# Nanobody variants against a bacterial HPr domain-containing protein

Target, a bacterial HPr domain-containing protein: MVSQDILIINRLGLHARAAAQLVRLANEYPCDIRLAKDGQVKNAKSVMDVLMLGATKDTTLKVSADGEKEEEALEAIAALFGAYFNELE

Starting nanobody (numbered sequentially along the chain): QVQLQESGGGLVQPGGSLRLSCAASGFTSRNYVLSWVRQAPGEGREWVSSIALGTGRTYYDDSVKGRFTIARDNVKNTLYLLMDSLKSDDTAVYYCTTYRYGSGDEPPFVVWGQGTQVTVSS

The two are predicted to dock like this:
Amino acid sequence: MVSQDILIINRLGLHARAAAQLVRLANEYPCDIRLAKDGQVKNAKSVMDVLMLGATKDTTLKVSADGEKEEEALEAIAALFGAYFNELE
Amino acid sequence: QVQLQESGGGLVQPGGSLRLSCAASGFTSRNYVLSWVRQAPGEGREWVSSIALGTGRTYYDDSVKGRFTIARDNVKNTLYLLMDSLKSDDTAVYYCTTYRYGSGDEPPFVVWGQGTQVTVSS
Repeated sequence: MVSQDILIINRLGLHARAAAQLVRLANEYPCDIRLAKDGQVKNAKSVMDVLMLGATKDTTLKVSADGEKEEEALEAIAALFGAYFNELE
Repeated sequence: QVQLQESGGGLVQPGGSLRLSCAASGFTSRNYVLSWVRQAPGEGREWVSSIALGTGRTYYDDSVKGRFTIARDNVKNTLYLLMDSLKSDDTAVYYCTTYRYGSGDEPPFVVWGQGTQVTVSS
């Protein structure tokens, strides 16, 4: 299992479009992927779970990946966050 | 601390090519994503391309796939953006950025360079 702190930097945070991108990316990997915020732990492979976090800009999430390709999955997710979820801001 | 300095911008004609450089230093781990982000006048910032420092994996916005190439020279600690088949829509200030993930005492999560201007006009 790998776990890292990941800052939300895009203006709208984990809104519907960003959540959909995260979920599509997470589903490319066989490992278990979780997002943690304020004691809530959600499945990164479920759009509804991701949306339920209500995570906004400047929130730090703990992202974990456990299983095959866990390091690759976490890196890919960090890249998506660092790329502003492909949004203009 | 991480320091970024872009260069290589300029004026080119449509269909032309340009190579941007970003001198990048001060990394304390492999937990960084290096990116090019651009901003046209009056527009928001637009992500262009990224490379993961640890694995060297590359990522591209659909609008630049097949035209732009991101690469890193580990010996020179330099990030590149090779831009081919340039269009007027590519006119912008191009920023080199870093994004750090992971726990620790090392702020900031994001660092920006000062930018280099690319102008594509006939």

All structures and binding changes here are computational predictions, and none has been checked by experiment.

## 1. Y101H/F109M

Both replacements are in the binder's CDR3, where Y101 rests against target Q4, L74 and A78, and F109 grazes target L7. The pair is predicted to be strongly deleterious. No reliable binding arrangement emerges. The smaller, more polar histidine may cover the nonpolar L74/A78 patch poorly, though its effect cannot be separated from the methionine's.

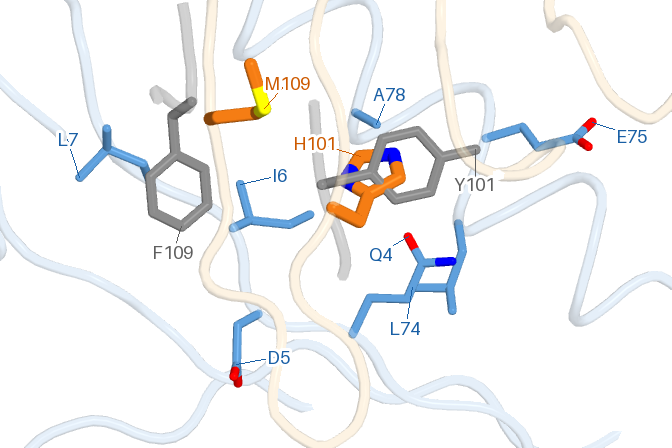
Y101H/F109M near target Q4, L7, L74 and A78, with old side chains gray, new ones orange and target residues blue. Each close-up shows one of several predicted models, with close polar atoms joined by dashes; the text follows the consensus of the predictions, so the two can differ.

## 2. Y99N/Y101H

The starting design is still the template. Y101H now comes with a replacement of CDR3 Y99, which hydrogen-bonds to the target's L7 backbone and lies against I9, F81 and G82. Predicted affinity falls sharply, and the nanobody cannot be placed with confidence. Asparagine is probably too short to reach that backbone and too polar for the surrounding surface.

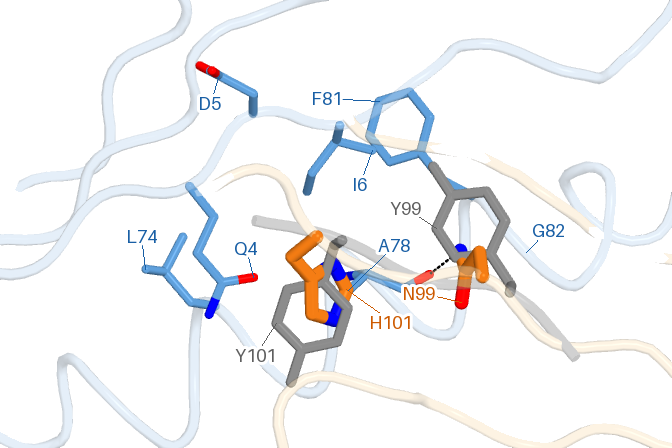
Y99N/Y101H with target Q4, L74, A78, F81 and G82.

## 3. T55R/F109L

In CDR2, T55 touches and hydrogen-bonds to target E75, while CDR3 F109 only brushes target L7. This variant is computed to be highly favorable and becomes the template.

R55 lies along target E72 and E75, forming a salt bridge with E72 and a hydrogen bond from its own backbone to E75. A positive charge suits this acidic patch, but binder R57 gives up its E72 contact, so the bridge really just changes hands. L109 has no persistent contact here, yet either replacement could account for the gain.

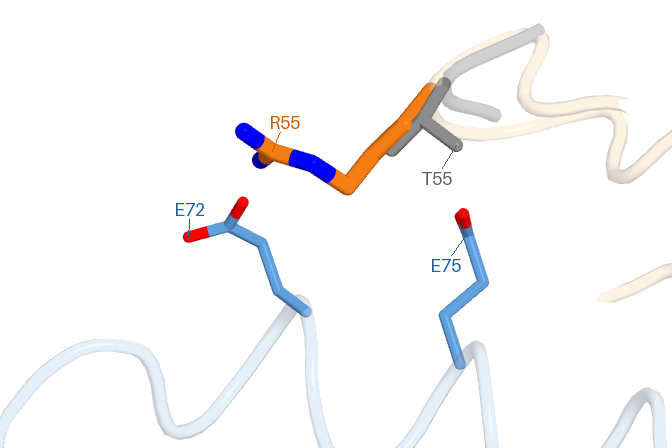
T55R beside target E72 and E75.

## 4. A52I/V110E

CDR2 A52 sits against target E75, and CDR3 V110 lightly touches target L7, I9 and Y84. The replacements are predicted to destabilize the complex severely, leaving no trustworthy model of it. Isoleucine may crowd the target helix, and glutamate would bring a charge to a largely hydrophobic surface.

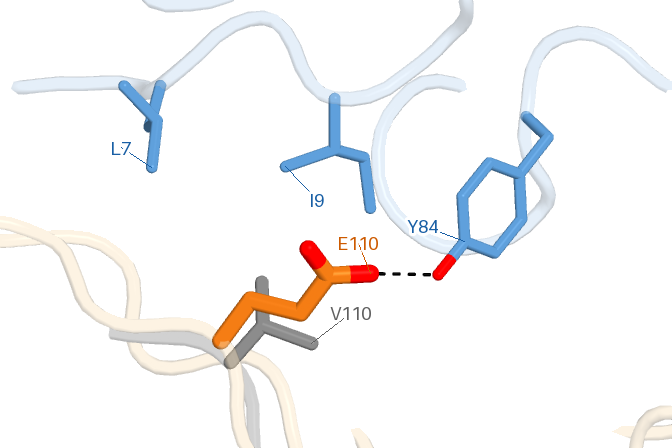
V110E near target L7, I9 and Y84.

## 5. R55H/S103N

Binder R55 contacts target E72 and E75, while CDR3 S103 skims target Q4 and D5. Predicted affinity falls steeply. H55 still touches E75 but has neither the salt bridge nor the backbone hydrogen bond, and N103 stays peripheral. The backbone bond from framework R45 to target E89 and the contact of binder Y101 with target L74 also disappear, suggesting a wider shift in fit.

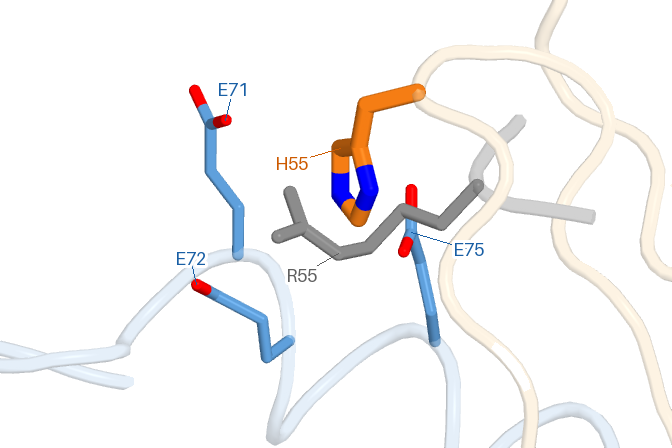
R55H beside target E71, E72 and E75.

## 6. R57I/Y99R

CDR2 R57 hydrogen-bonds to target Y29, and binder Y99 occupies the target's I9/F81/G82 patch. The combination is computed to be very unfavorable, with no dependable bound structure. Isoleucine cannot make R57's side-chain hydrogen bond, and arginine at 99 would probably bury a charge among nonpolar groups.

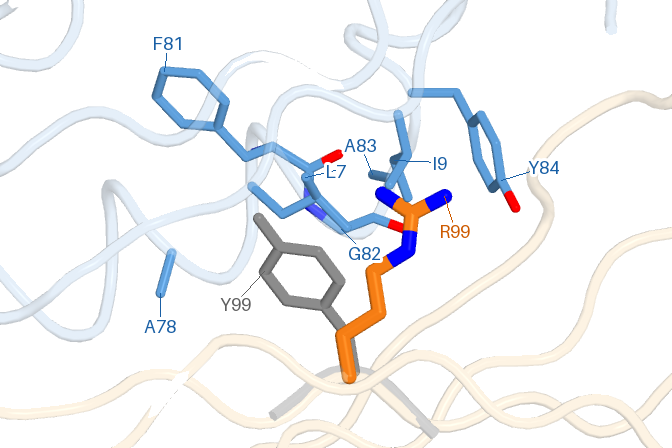
Y99R, with the variant laid onto the earlier design's pose, near target L7, I9, F81 and G82.

## 7. R55S/R100H

Binder R55 holds the salt bridge to target E72 and a backbone hydrogen bond to E75, whereas CDR3 R100 has no lasting target contact. The variant is predicted to be beneficial and becomes the template, carrying L109 along.

S55 keeps the backbone bond and adds a side-chain hydrogen bond to E75, plausibly because a short hydroxyl fits well beside that carboxylate. The E72 salt bridge goes, as does the contact of framework W112 with target Y84, so neither appears essential. H100 makes no steady contact, but an indirect contribution remains possible.

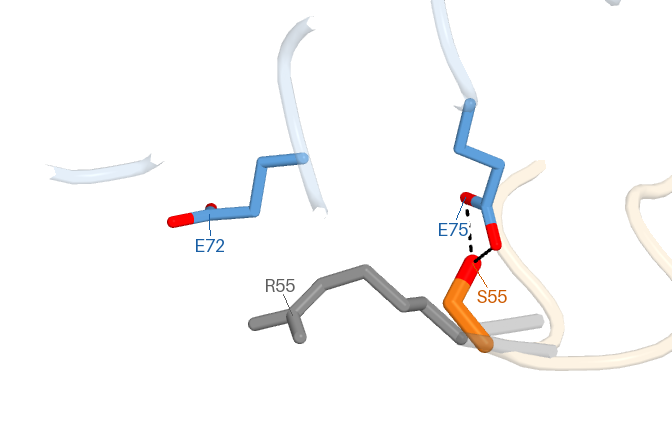
R55S beside target E72 and E75.

## 8. G54R/Y99G

CDR2 G54 just reaches target E75, and binder Y99 spans target L7, I9, F81 and G82. Predicted affinity falls a long way, and no convincing complex forms in the model. Glycine removes both ring and hydroxyl at 99, a loss that an arginine near the acidic patch apparently cannot offset and may even worsen.

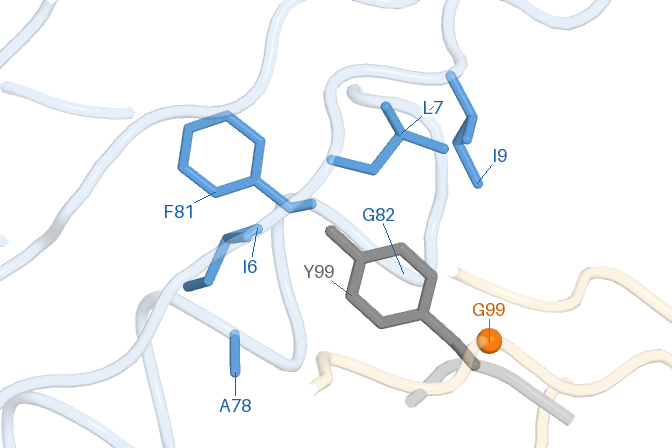
Y99G with target L7, I9, F81 and G82.

## 9. R57W/Y99L

In this template, binder R57 only grazes target Y29 and E75, while Y99 keeps its nonpolar contacts and its bond to the target's L7 backbone. The pair is predicted to be highly deleterious. W57 finds no steady partner. L99 retains target F81 and G82 but loses I9 and the hydrogen bond, suggesting that hydrophobicity alone is not enough here.

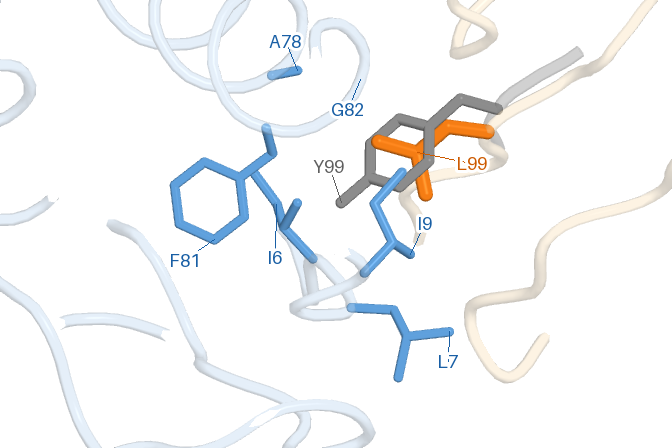
Y99L with target L7, I9, F81 and G82.

## 10. Y59V/G102N

CDR2 Y59 leans on target A79, and CDR3 G102 pairs backbone to backbone with D5 in a target strand. This variant is computed to be strongly unfavorable. V59 leaves A79 and only brushes target A83 and N86. N102 preserves the backbone bond, but neighboring Y101 loses target L74. Shorter reach at 59 or loop strain from replacing glycine could be responsible.

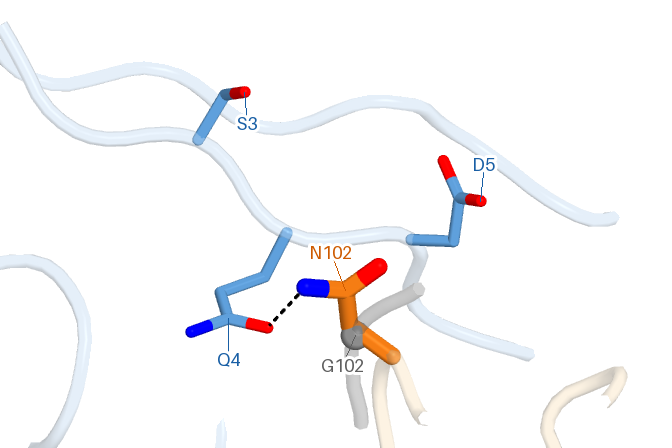
G102N alongside target S3, Q4 and D5.

## 11. N31Y/Y101N

CDR1 N31 makes marginal contact with target Q4, while binder Y101 links Q4 to the target helix at L74 and A78. The changes are predicted to destabilize the complex greatly. Both new residues touch Q4, but neither reaches the helix, and binder Y99 loses target F81. A ring at 31 does not seem to substitute for one at 101.

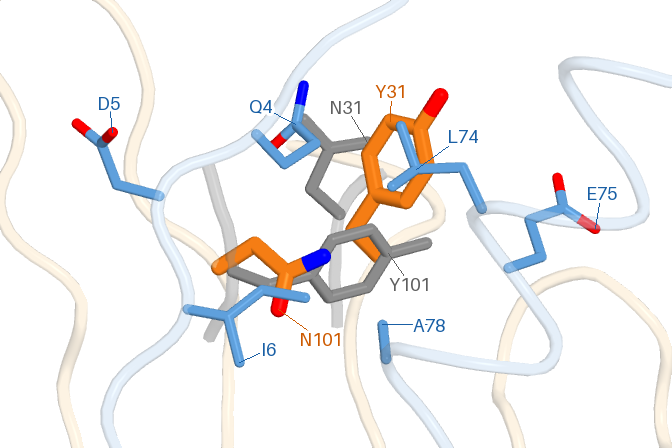
N31Y/Y101N with target Q4, L74 and A78.

## 12. H100R/L109F

These replacements restore the starting CDR3. Binder H100 has no regular partner, while L109 now rests on target L7. Predicted affinity falls substantially. Neither R100 nor F109 holds a steady contact, although binder W112 regains target Y84.

Because S55 is still present, at least one of H100 and L109 matters to the prediction. Leucine's fit against L7 is the visible explanation, but position 100 could also influence the loop's shape.

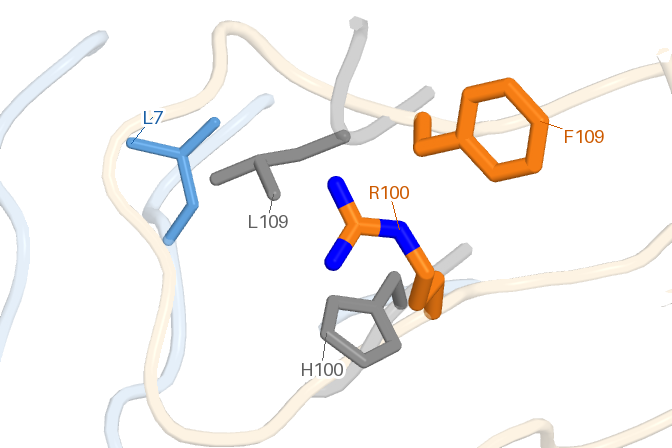
H100R/L109F with target L7.

## 13. V33W/L109F

CDR1 V33 meets target A79, and binder L109 meets target L7. The result is computed to be very unfavorable, and the binding geometry becomes uncertain. Tryptophan may be too bulky for the space against the helix, with the return to F109 a possible further cost.

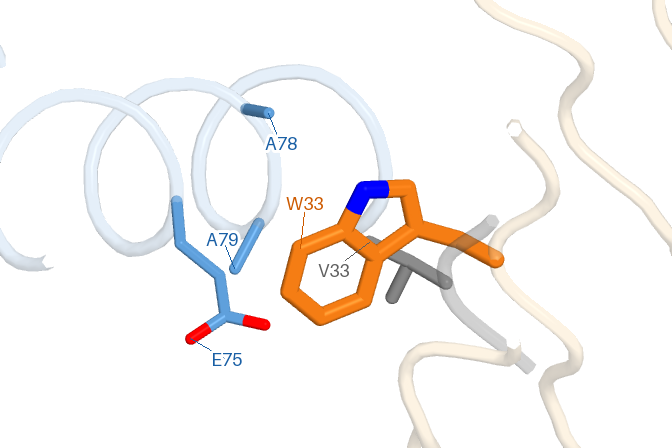
V33W near target E75, A78 and A79.

## 14. S103G/V110N

Binder S103 lightly contacts target Q4, and V110 now sits against target I9. The variant is predicted to be markedly deleterious. G103 skims target D5, while N110 keeps I9 and adds hydrogen bonds to target Y84 and the G82 backbone.

Meanwhile, the framework contacts rearrange: binder R45 trades its bond to target E89 for one to L88, and binder E46 loses L88. The new polar contacts may not repay that shift or the cost of stripping water from asparagine.

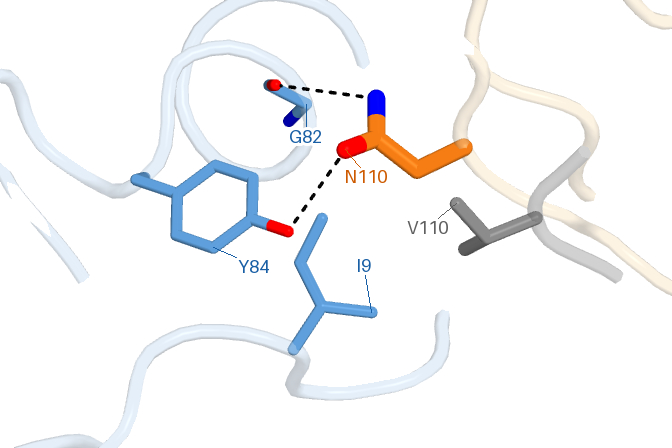
V110N with target I9, G82 and Y84.

## 15. Y101S/L109F

Binder Y101 covers target Q4, L74 and A78, and L109 contacts target L7. Predicted affinity falls sharply. S101 hydrogen-bonds to Q4 but loses the helix, F109 hardly reaches L7, and framework contacts with target L88 and E89 are lost. A hydroxyl without the ring probably cannot bridge strand and helix.

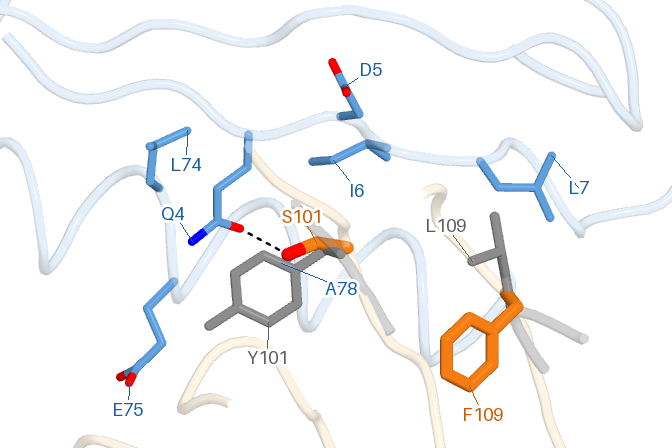
Y101S/L109F with target Q4, L7, L74 and A78.

## 16. N31S/Y59I

Binder N31 brushes target Q4, and Y59 lies on target A79. The pair is predicted to destabilize the complex considerably. S31 has no stable contact, while I59 keeps A79. Farther away, binder G102 loses its backbone bond to target D5, Y101 loses target L74, and R45 loses its bond to target E89. The local contacts do not explain these wider losses.

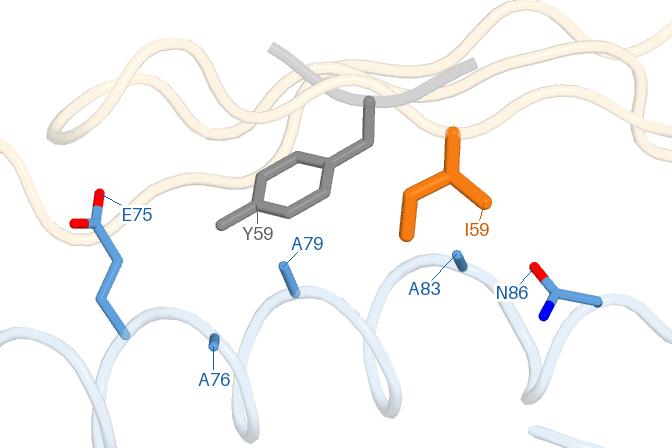
Y59I near target A76, A79, A83 and N86.

## 17. Y99M/Y101L

These CDR3 tyrosines together cover target Q4, L7, I9 and the helix face from L74 to G82. Replacing both is computed to be highly unfavorable. M99 keeps only target F81, and L101 only Q4. The framework gains contacts with target A83, Y84 and E87 while losing others at L88 and E89. The nanobody seems to settle differently without its broad, flat rings.

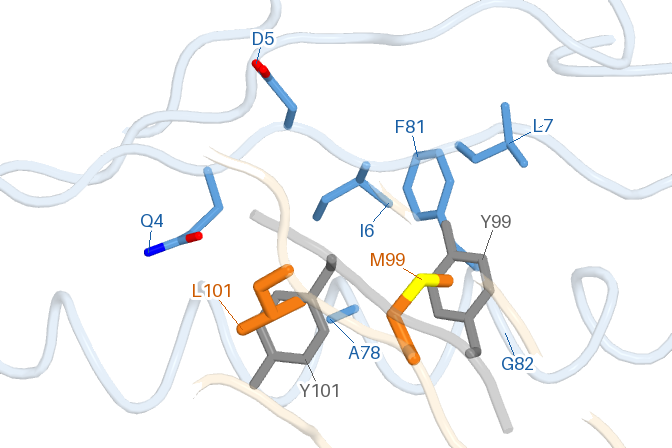
Y99M/Y101L with target Q4, L7, A78, F81 and G82.

## 18. S35R/Y99W

CDR1 S35 just touches target G82, part of the patch where binder Y99 sits and bonds to the target's L7 backbone. The variant is predicted to be severely deleterious, with no credible bound arrangement. Tryptophan is aromatic but larger and lacks tyrosine's hydroxyl, and arginine may crowd the same area.

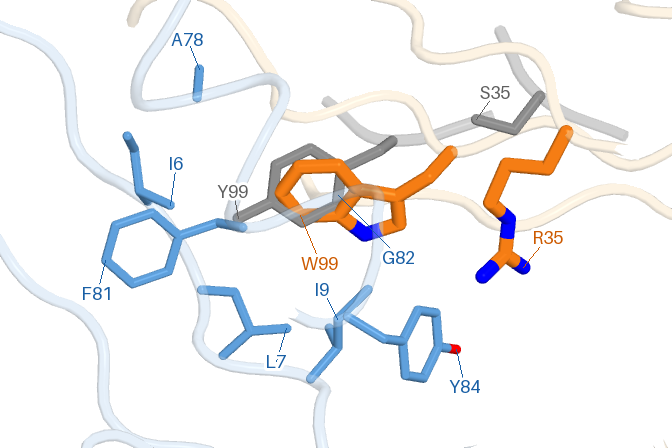
S35R/Y99W with target L7, I9, F81 and G82.

## 19. N31R/V110T

Binder N31 is at the edge of target Q4, and V110 rests on target I9. Predicted affinity falls by a large margin. R31 gains a hydrogen bond to the target's S3 backbone and T110 keeps I9, while binder Y101 loses target L74. Added polarity beside I9 may hurt, but these modest contact changes do not fully explain the drop.

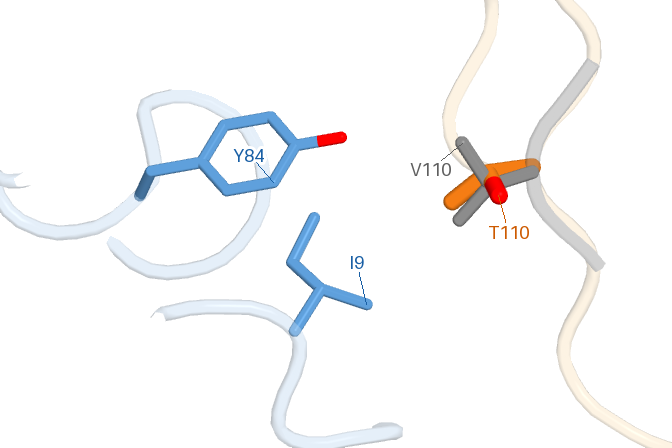
V110T beside target I9 and Y84.

## What the target wants from a binder

The best design is variant 7, which carries T55S/R100H/F109L and is predicted to bind far better than the start.

Final sequence: QVQLQESGGGLVQPGGSLRLSCAASGFTSRNYVLSWVRQAPGEGREWVSSIALGSGRTYYDDSVKGRFTIARDNVKNTLYLLMDSLKSDDTAVYYCTTYHYGSGDEPPLVVWGQGTQVTVSS

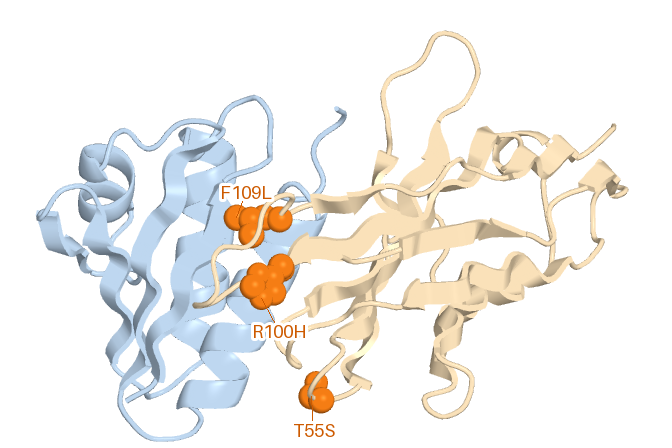
The final complex, with the target pale blue, the binder pale orange and the side chains that differ from the start as orange spheres.

Every variant changes two positions, so preferences for individual residues are inferences. Most consistently, the predictions favor tyrosine at binder positions 99 and 101. Y99 covers target I9, F81 and G82 while bonding to the L7 backbone, and Y101 spans target Q4, L74 and A78. Around them, the favored CDR3 has G102 paired with target D5 and aliphatic L109 and V110 against target L7 and I9. H100 is best kept together with L109.

Along the target helix, the predictions favor a small hydrogen-bonding serine at binder position 55 and compact A52 against target E75, with binder V33 and Y59 on target A79. Framework R45, E46 and W47, never varied here, complete the interface at target E89, L88 and A83/N86 respectively.

The predictions disfavor replacing binder Y59, Y99 or Y101, adding bulk at 33, 35 or 52, and putting polar or charged side chains at 110. They also favor preserving the existing fit over gaining hydrogen bonds at its expense.